Scientist: The target is a virion structural protein from a bacterial source, possibly a single domain: MVVRTEILSRPKGGLYNQFDEVEDVATTSAFVTALDIDLRAVRESVVIIHNVTAGDLDYQILANARDFSNIVAPTGTNDDDKGWVSLQSASIASGAIPAIETLSNPYTRMVIQIKHTTATTDVSIWHRGES

The starting binder is an antibody Fv, numbered sequentially along each chain: VH: QVQLVQSGAEVKKPGSSVKVSCKASGYTINNYALHWVRQAPGQGLEWIGYILVYYGKTEYNQKFKDKATITADESTNTAYMELSSLRSEDTAVYYCARLQTDENYWGQGTLVTVSS VL: DIQMTQSPSTLSASVGDRVTITCSASSSDSYLHWYQQKPGKAPKLLIYTDDELASGVPARFSGSGSGTEFTLTISSLQPDDFATYYCHQGYGDYYTFGQGTKVEVK

Predicted structure:
Amino acid sequence: MVVRTEILSRPKGGLYNQFDEVEDVATTSAFVTALDIDLRAVRESVVIIHNVTAGDLDYQILANARDFSNIVAPTGTNDDDKGWVSLQSASIASGAIPAIETLSNPYTRMVIQIKHTTATTDVSIWHRGES
Amino acid sequence: QVQLVQSGAEVKKPGSSVKVSCKASGYTINNYALHWVRQAPGQGLEWIGYILVYYGKTEYNQKFKDKATITADESTNTAYMELSSLRSEDTAVYYCARLQTDENYWGQGTLVTVSS
Amino acid sequence: DIQMTQSPSTLSASVGDRVTITCSASSSDSYLHWYQQKPGKAPKLLIYTDDELASGVPARFSGSGSGTEFTLTISSLQPDDFATYYCHQGYGDYYTFGQGTKVEVK
């Protein structure tokens, strides 16, 4: 399940803030998109990924630089032909401290994908973007 | 090298309680879930519950929800399991374990014997 | 409630036999693990994530299956393999062991 929260804009020298969050998303044994993020107004991002169960978690962050209207969602097969590139891929052990990723974004769209590697897990992911 | 070292065997009377310790070395207990598993004499393994120390979260097998309390002391890198209102059927070996994809670490087990 | 059913409960075999143990899981989207336990010892991981051999485990052990049906196979039983075997699965916040299969000398 992918959840996108309201975009909150607060000027700070003309800067824009964007929030994208998902809570308690159950994983499967295959990568699925937990967050799908519109980066058209975002130049800097922080992503925080929480593994809140006892299973091990893999995540990957894919980004796309194509015109936003031409981007086709990743399916796990031939995604490089669709313009998706991997920015980060890592594991979070069960009960580990959150993963923190800071990103400079020349991209138009980003997805954060998750899967479990031992037992079904619940994942919470927070993204904050600035212009 | 990761090690889980448990407290020694206990003999208890019915109605009392016991607290089993599990001291971790070679890693910080904040960083991994820690499970408790029991095995009654001649019986199979039963999962009791786990703790996520960083998140302050515990989960229990429903069978043990009113029997077991799992806690941890981060400053001593030690987890605990307390069993209350002991009965003879609580006689078992109790294990702590860190269960990862291809890395598993088990304590040596703690025999708790409940007899009058 | 996650239910795991392991079969058989007890298996009598001779050295050299091919041994097959099955496990039925209640969910098709979780990985299954196999453990070996000898008397007086903590369980030892044999197979993780359905079919991957744990470090130091002899090649005569293999795991197979998918969905809800899984099999542990010992291709040629050795004296060291007389033990009790458990399947194990985690599912959300809950974890379960099968009831065990004792492999004993015929």

Where does it sit?

Colleague: Mostly on target loops: Thr28 and Ser29, Val52 to Asp56, Ala93 to Pro98, and Thr117 to Thr120. Strand residues such as His50 and His116 flank them. All structures and outcomes here are computed, with no experiment behind them.

Scientist: The first round changes light-chain Ala54 to Gln, in CDR-L2. What happens?

Colleague: It ranks about level with the start, which remains the running best. Neither side chain holds a steady target contact. Light-chain Asp29 loses contacts with target Thr28 and Ser29, at no evident cost.

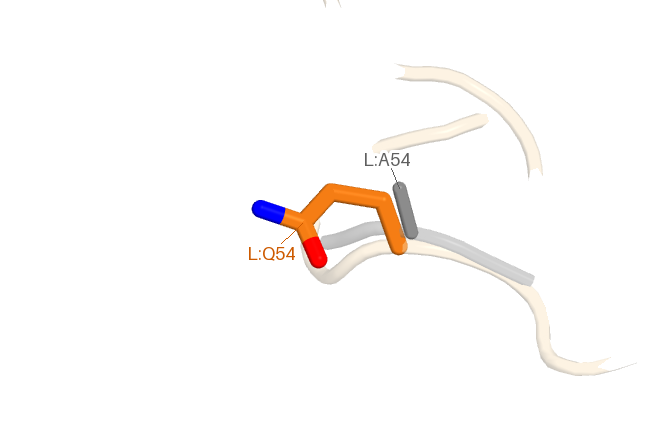
Light-chain Ala54 to Gln, old side chain gray and new orange, with no target residue (blue in these close-ups) near enough to draw. Throughout, dashed lines are the polar contacts of just the one model drawn; some don't hold up in repeat predictions, and the text doesn't count them.

Scientist: What about heavy-chain Tyr55 to Arg with Lys57 to Asn, in CDR-H2?

Colleague: Predicted affinity is far lower, so both are dropped. Tyr55 hydrogen-bonds to target His50 and lies against Val52, whose backbone accepts a hydrogen bond from Lys57. The variant cannot be placed reliably. Losing the ring or the lysine's reach could matter, but the pair hides which.

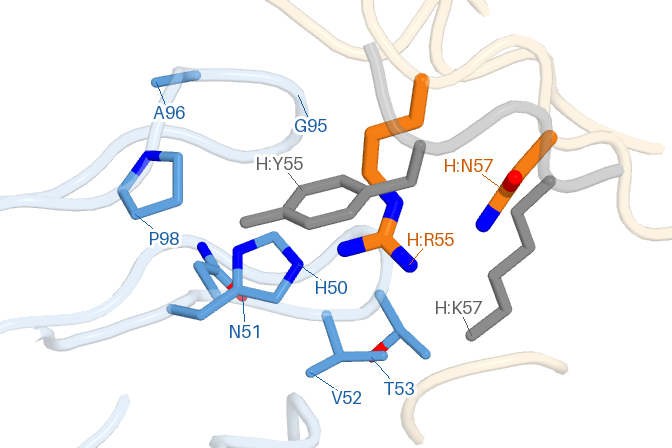
Heavy-chain Tyr55 to Arg and Lys57 to Asn, near target His50, Val52 and Pro98.

Scientist: And light-chain Asp29 to His, in CDR-L1?

Colleague: That ranks lower and is discarded. Aspartate rests against target Thr28, hydrogen-bonds to Ser29 and makes a backbone hydrogen bond to His116. Histidine only grazes target His116 and Thr120, suggesting that the smaller carboxylate fits this polar edge better.

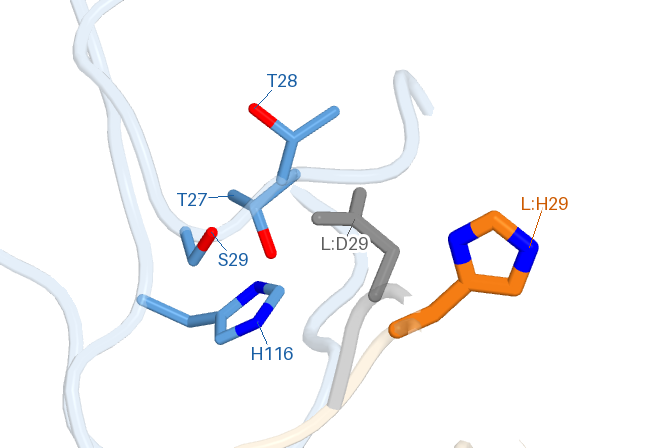
Light-chain Asp29 to His, beside target Thr28, Ser29 and His116.

Scientist: How does light-chain Gly90 to Arg fare, in CDR-L3?

Colleague: It is predicted to destabilize the complex severely, so glycine stays. Gly90 just brushes target Ala119 and Thr120, and with arginine no dependable binding mode emerges. There may be no room for such a long, charged side chain.

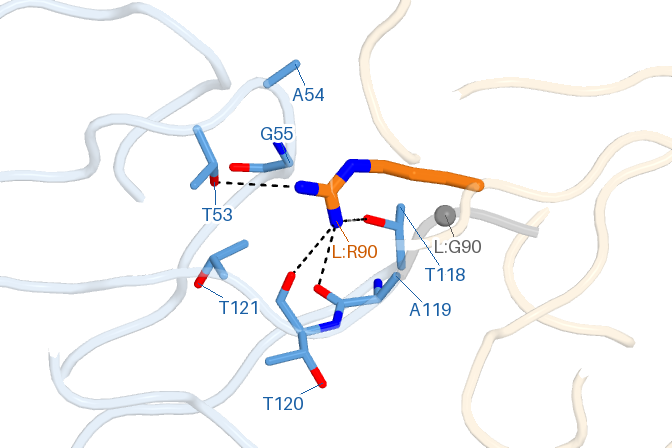
Light-chain Gly90 to Arg, near target Ala54, Ala119 and Thr120.

Scientist: Suppose we change heavy-chain Tyr32 to Asn, in CDR-H1.

Colleague: Predicted affinity is essentially unchanged, and the swap is not kept. Tyrosine lies against target Ala93, whereas asparagine only skims Ala93 and Ser94. Light-chain Gly92 also loses its backbone hydrogen bond with target Thr120. The ring appears dispensable.

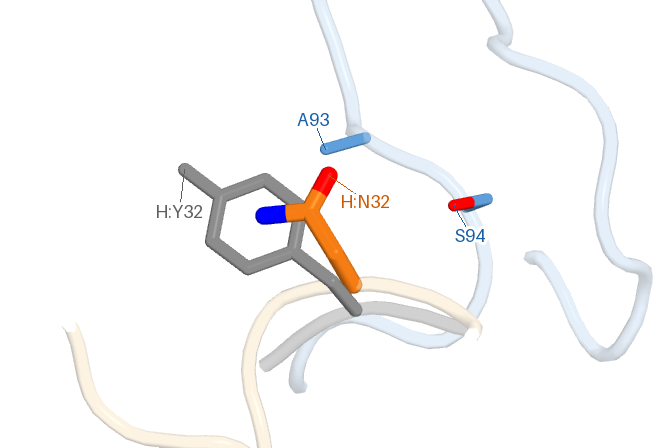
Heavy-chain Tyr32 to Asn, beside target Ala93 and Ser94.

Scientist: What does heavy-chain Tyr55 to Trp do?

Colleague: It ranks about the same, so tyrosine stays. Tryptophan gives up the hydrogen bond to target His50, but covers His50, Val52, Gly95 and Pro98 and hydrogen-bonds to the Ala96 backbone. Either aromatic seems to serve, and the broader contact brings no clear gain.

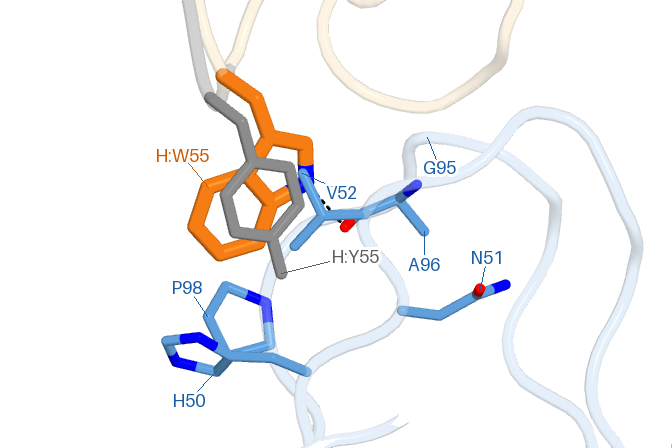
Heavy-chain Tyr55 to Trp, among target His50, Val52, Ala96 and Pro98.

Scientist: And heavy-chain Tyr32 to Thr?

Colleague: That ranks far lower and is set aside. In place of tyrosine's contact with target Ala93, there is no trustworthy placement. Since asparagine is tolerated, losing the ring cannot be the whole explanation. Threonine branches close to the backbone and might distort the loop.

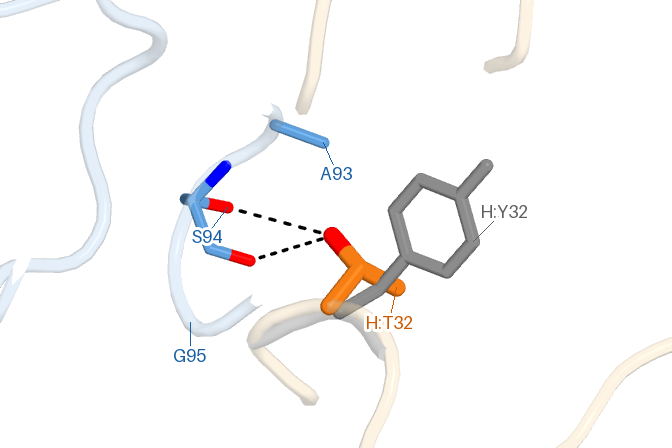
Heavy-chain Tyr32 to Thr, near target Ala93, Ser94 and Gly95.

Scientist: What comes of heavy-chain Tyr54 to Asn, in CDR-H2, with light-chain Asp29 to Phe?

Colleague: The pair is predicted to destabilize the complex, and neither is kept. Tyr54 covers the hydrophobic target residues Ile97 and Pro98, while Asp29 hydrogen-bonds to target Ser29. The variant's position is uncertain. Each swap plausibly mismatches its patch, polar against hydrophobic and the reverse, but their effects cannot be separated.

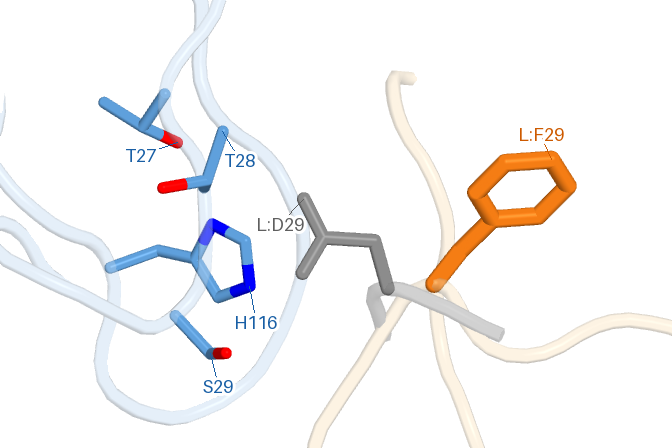
Light-chain Asp29 to Phe, beside target Thr28, Ser29 and His116.

Scientist: How about heavy-chain Leu52 to Thr, in CDR-H2?

Colleague: Predicted affinity is higher, making this the running best. Threonine retains leucine's packing against target Val52, Thr53 and Gly95 and adds a hydrogen bond to the Val52 backbone. Heavy-chain Lys57 loses its bond to that backbone, and Tyr55 trades its hydrogen bond to target His50 for packing on His50 and Asn51. A short side chain that both packs and donates a hydrogen bond probably suits this exposed backbone.

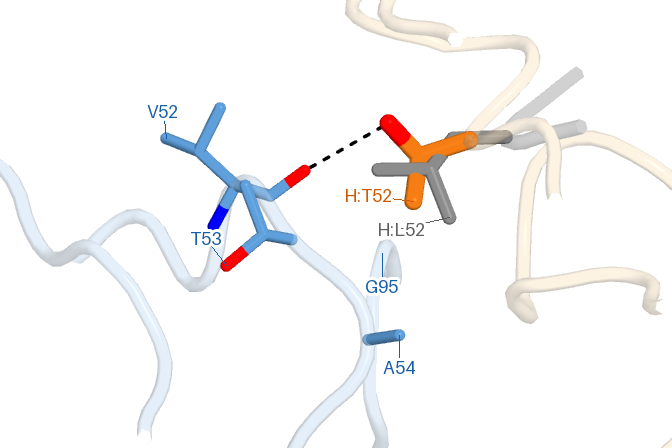
Heavy-chain Leu52 to Thr, against target Val52, Thr53 and Gly95.

Scientist: On that design, what of heavy-chain Thr28 to Ser and Tyr32 to His, both in CDR-H1?

Colleague: Together they rank higher and carry forward. Position 28 has no steady contact either way, and histidine trades tyrosine's packing on target Ala93 for light touches along Ala93 to Gly95. Heavy-chain Ala33 gains a backbone hydrogen bond to target Ser94, and light-chain Gly92 gains one to target Thr120. Heavy-chain Thr101 loses its bonds to target Asp56 and Thr117. The interface may settle differently, but neither swap can be credited alone.

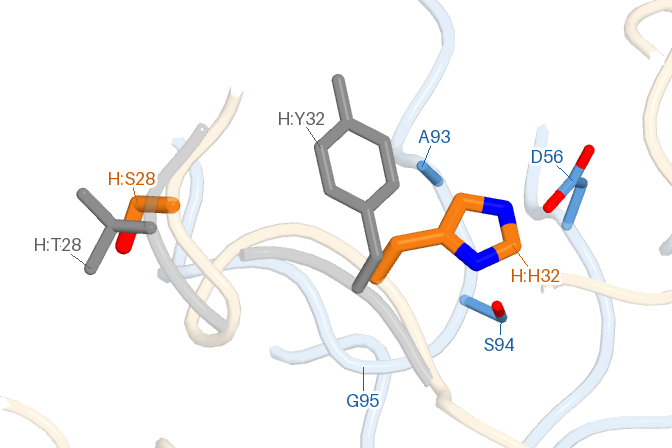
Heavy-chain Thr28 to Ser and Tyr32 to His, with target Asp56, Ala93, Ser94 and Gly95.

Scientist: Next, heavy-chain Tyr54 to Ile with light-chain Tyr31 to Gln, in CDR-L1?

Colleague: Predicted affinity is much lower, so both tyrosines stay. Isoleucine keeps target Ile97 but loses Pro98. Tyr31 spans target Ser29, His116, Thr117 and Thr118, while glutamine packs only against Thr117. Losing a broad ring at either spot could explain the drop.

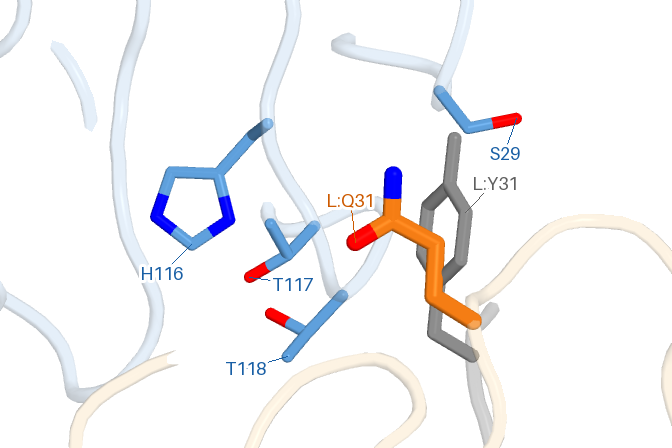
Light-chain Tyr31 to Gln, by target Ser29, His116, Thr117 and Thr118.

Scientist: What about heavy-chain His35 to Asp, in CDR-H1, plus light-chain Tyr95 to His, in CDR-L3?

Colleague: They rank far lower and are dropped. His35 grazes target Ala54, and aspartate makes no steady contact. Tyr95 sits against target Ala54 and Ala119, which histidine scarcely reaches. Thinner packing, a poorly accommodated charge, or both may be responsible.

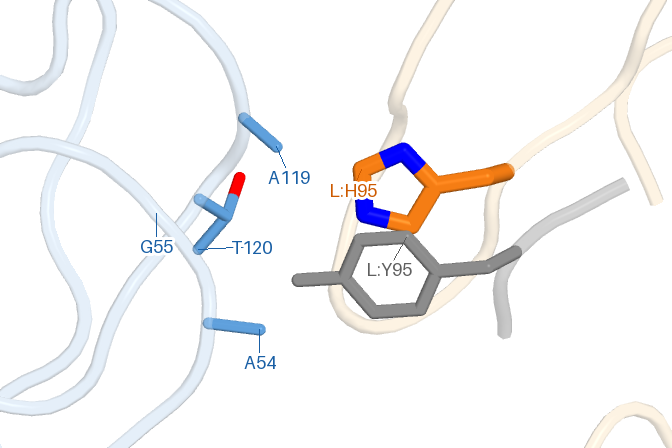
Light-chain Tyr95 to His, near target Ala54, Gly55 and Ala119.

Scientist: And heavy-chain Tyr50 to Trp, in CDR-H2, with light-chain Thr49 to Ser, in CDR-L2?

Colleague: These are predicted to stabilize the complex, and both join the running best. Tryptophan lies against target Thr53 and Ala54, as tyrosine does. Thr49 only brushes target Thr117 and Thr118, whereas serine hydrogen-bonds to the Thr117 backbone. The larger ring may fill space better, or the unbranched hydroxyl may orient more freely; neither swap is tested alone.

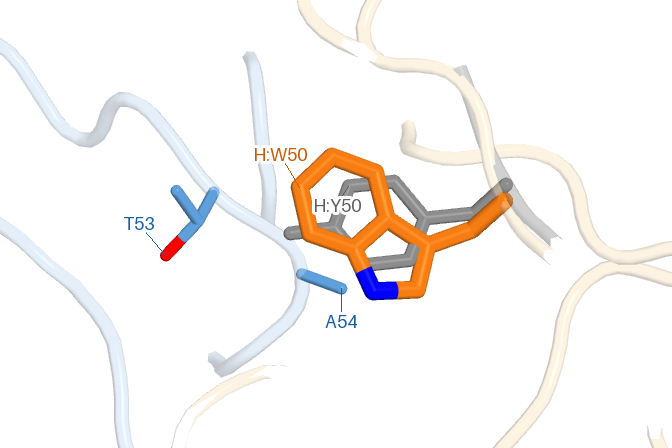
Heavy-chain Tyr50 to Trp, against target Thr53 and Ala54.

Scientist: What happens with light-chain Tyr31 to Lys and Tyr95 to Val?

Colleague: The design ranks far lower, and neither swap stays. Lysine packs only against target Thr118, with a backbone hydrogen bond there, abandoning Ser29, His116 and Thr117. Valine loses Tyr95's packing on target Ala54 and Ala119 and its hydrogen bond to the Ala54 backbone. It is probably too short to bridge those loops, though lysine may share the blame.

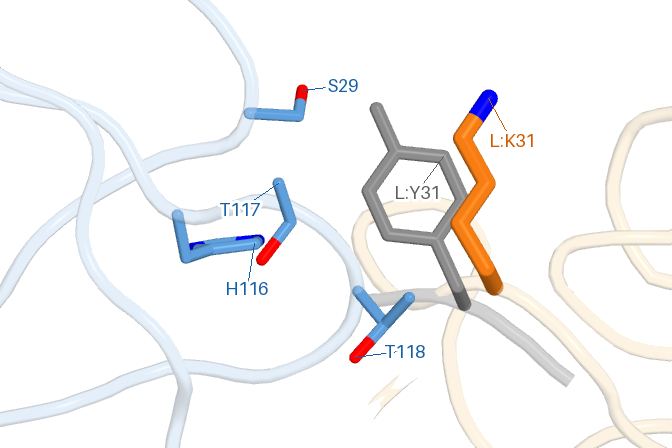
Light-chain Tyr31 to Lys, by target Ser29, His116, Thr117 and Thr118.

Scientist: How about heavy-chain Tyr54 to Trp with light-chain Tyr31 to Leu?

Colleague: Predicted affinity is lower, so the running best stands. Tryptophan preserves the packing on target Ile97 and Pro98, but leucine retains only Thr117 from Tyr31's patch. Nearby, light-chain Asp29 loses its hold on target Thr28 and Ser29. That points toward leucine without isolating it.

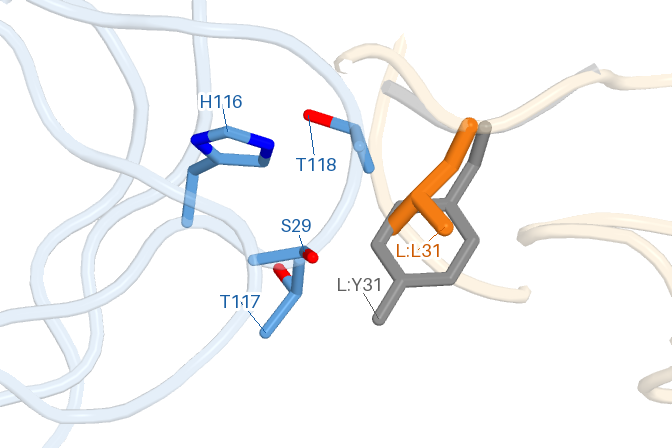
Light-chain Tyr31 to Leu, by target Ser29, His116, Thr117 and Thr118.

Scientist: And light-chain Gly90 to Arg, on the current running best?

Colleague: It ranks far lower here too and is discarded. Glycine lightly touches target Ala119, while the arginine variant cannot be positioned with confidence. The same result in two backgrounds supports the idea that space is tight.

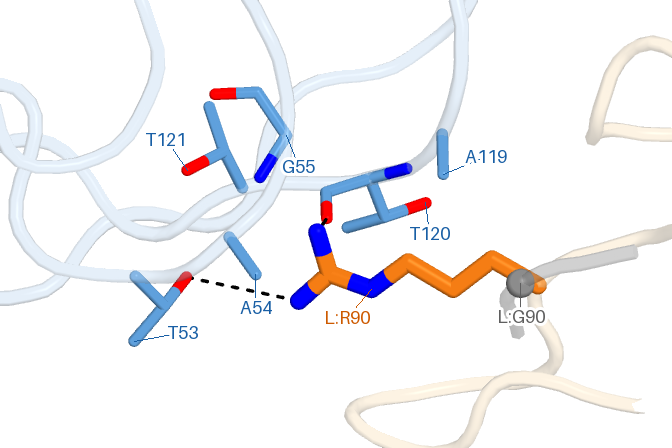
Light-chain Gly90 to Arg, near target Ala54, Ala119 and Thr120.

Scientist: Which design is best overall?

Colleague: The one combining heavy-chain Thr28 to Ser, Tyr32 to His, Tyr50 to Trp and Leu52 to Thr with light-chain Thr49 to Ser. It ranks far higher than the start, with a confidently predicted interface: VH: QVQLVQSGAEVKKPGSSVKVSCKASGYSINNHALHWVRQAPGQGLEWIGWITVYYGKTEYNQKFKDKATITADESTNTAYMELSSLRSEDTAVYYCARLQTDENYWGQGTLVTVSS VL: DIQMTQSPSTLSASVGDRVTITCSASSSDSYLHWYQQKPGKAPKLLIYSDDELASGVPARFSGSGSGTEFTLTISSLQPDDFATYYCHQGYGDYYTFGQGTKVEVK

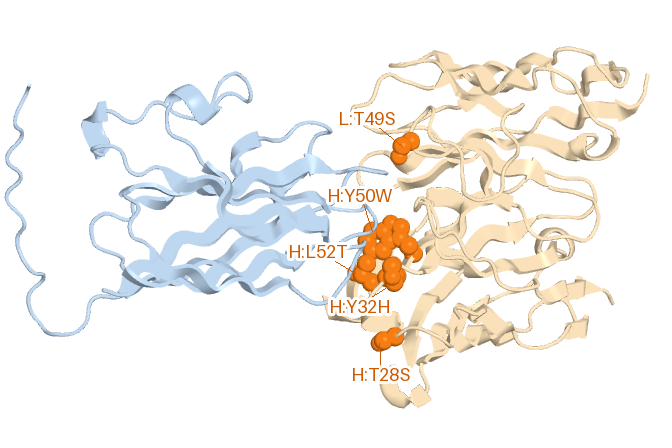
The final complex, target pale blue and binder pale orange, with side chains that differ from the start as orange spheres.

Scientist: So what does this target want from a binder?

Colleague: The predictions favor aromatic rings over its loops and short polar groups that reach its backbone. On the heavy chain, that means Trp50 against target Thr53 and Ala54, Tyr54 over Ile97 and Pro98, and tyrosine or tryptophan at 55 beside His50 and Val52. Heavy-chain Thr52, bonding to the target Val52 backbone, is the one gain isolated to a single swap, and the heavy-chain Ala33 backbone holds target Ser94.

On the light chain, they favor Tyr31 across target Ser29 and His116 to Thr118, Tyr95 bridging Ala54 and Ala119, Asp29 bonding to Ser29, and Ser49 reaching the Thr117 backbone. The evidence for both tyrosines and the serine comes only from paired swaps.

They argue against arginine at light-chain 90, rings at light-chain 29, threonine at heavy-chain 32, and trading the light-chain tyrosines at 31 and 95 for side chains that cover less of the target.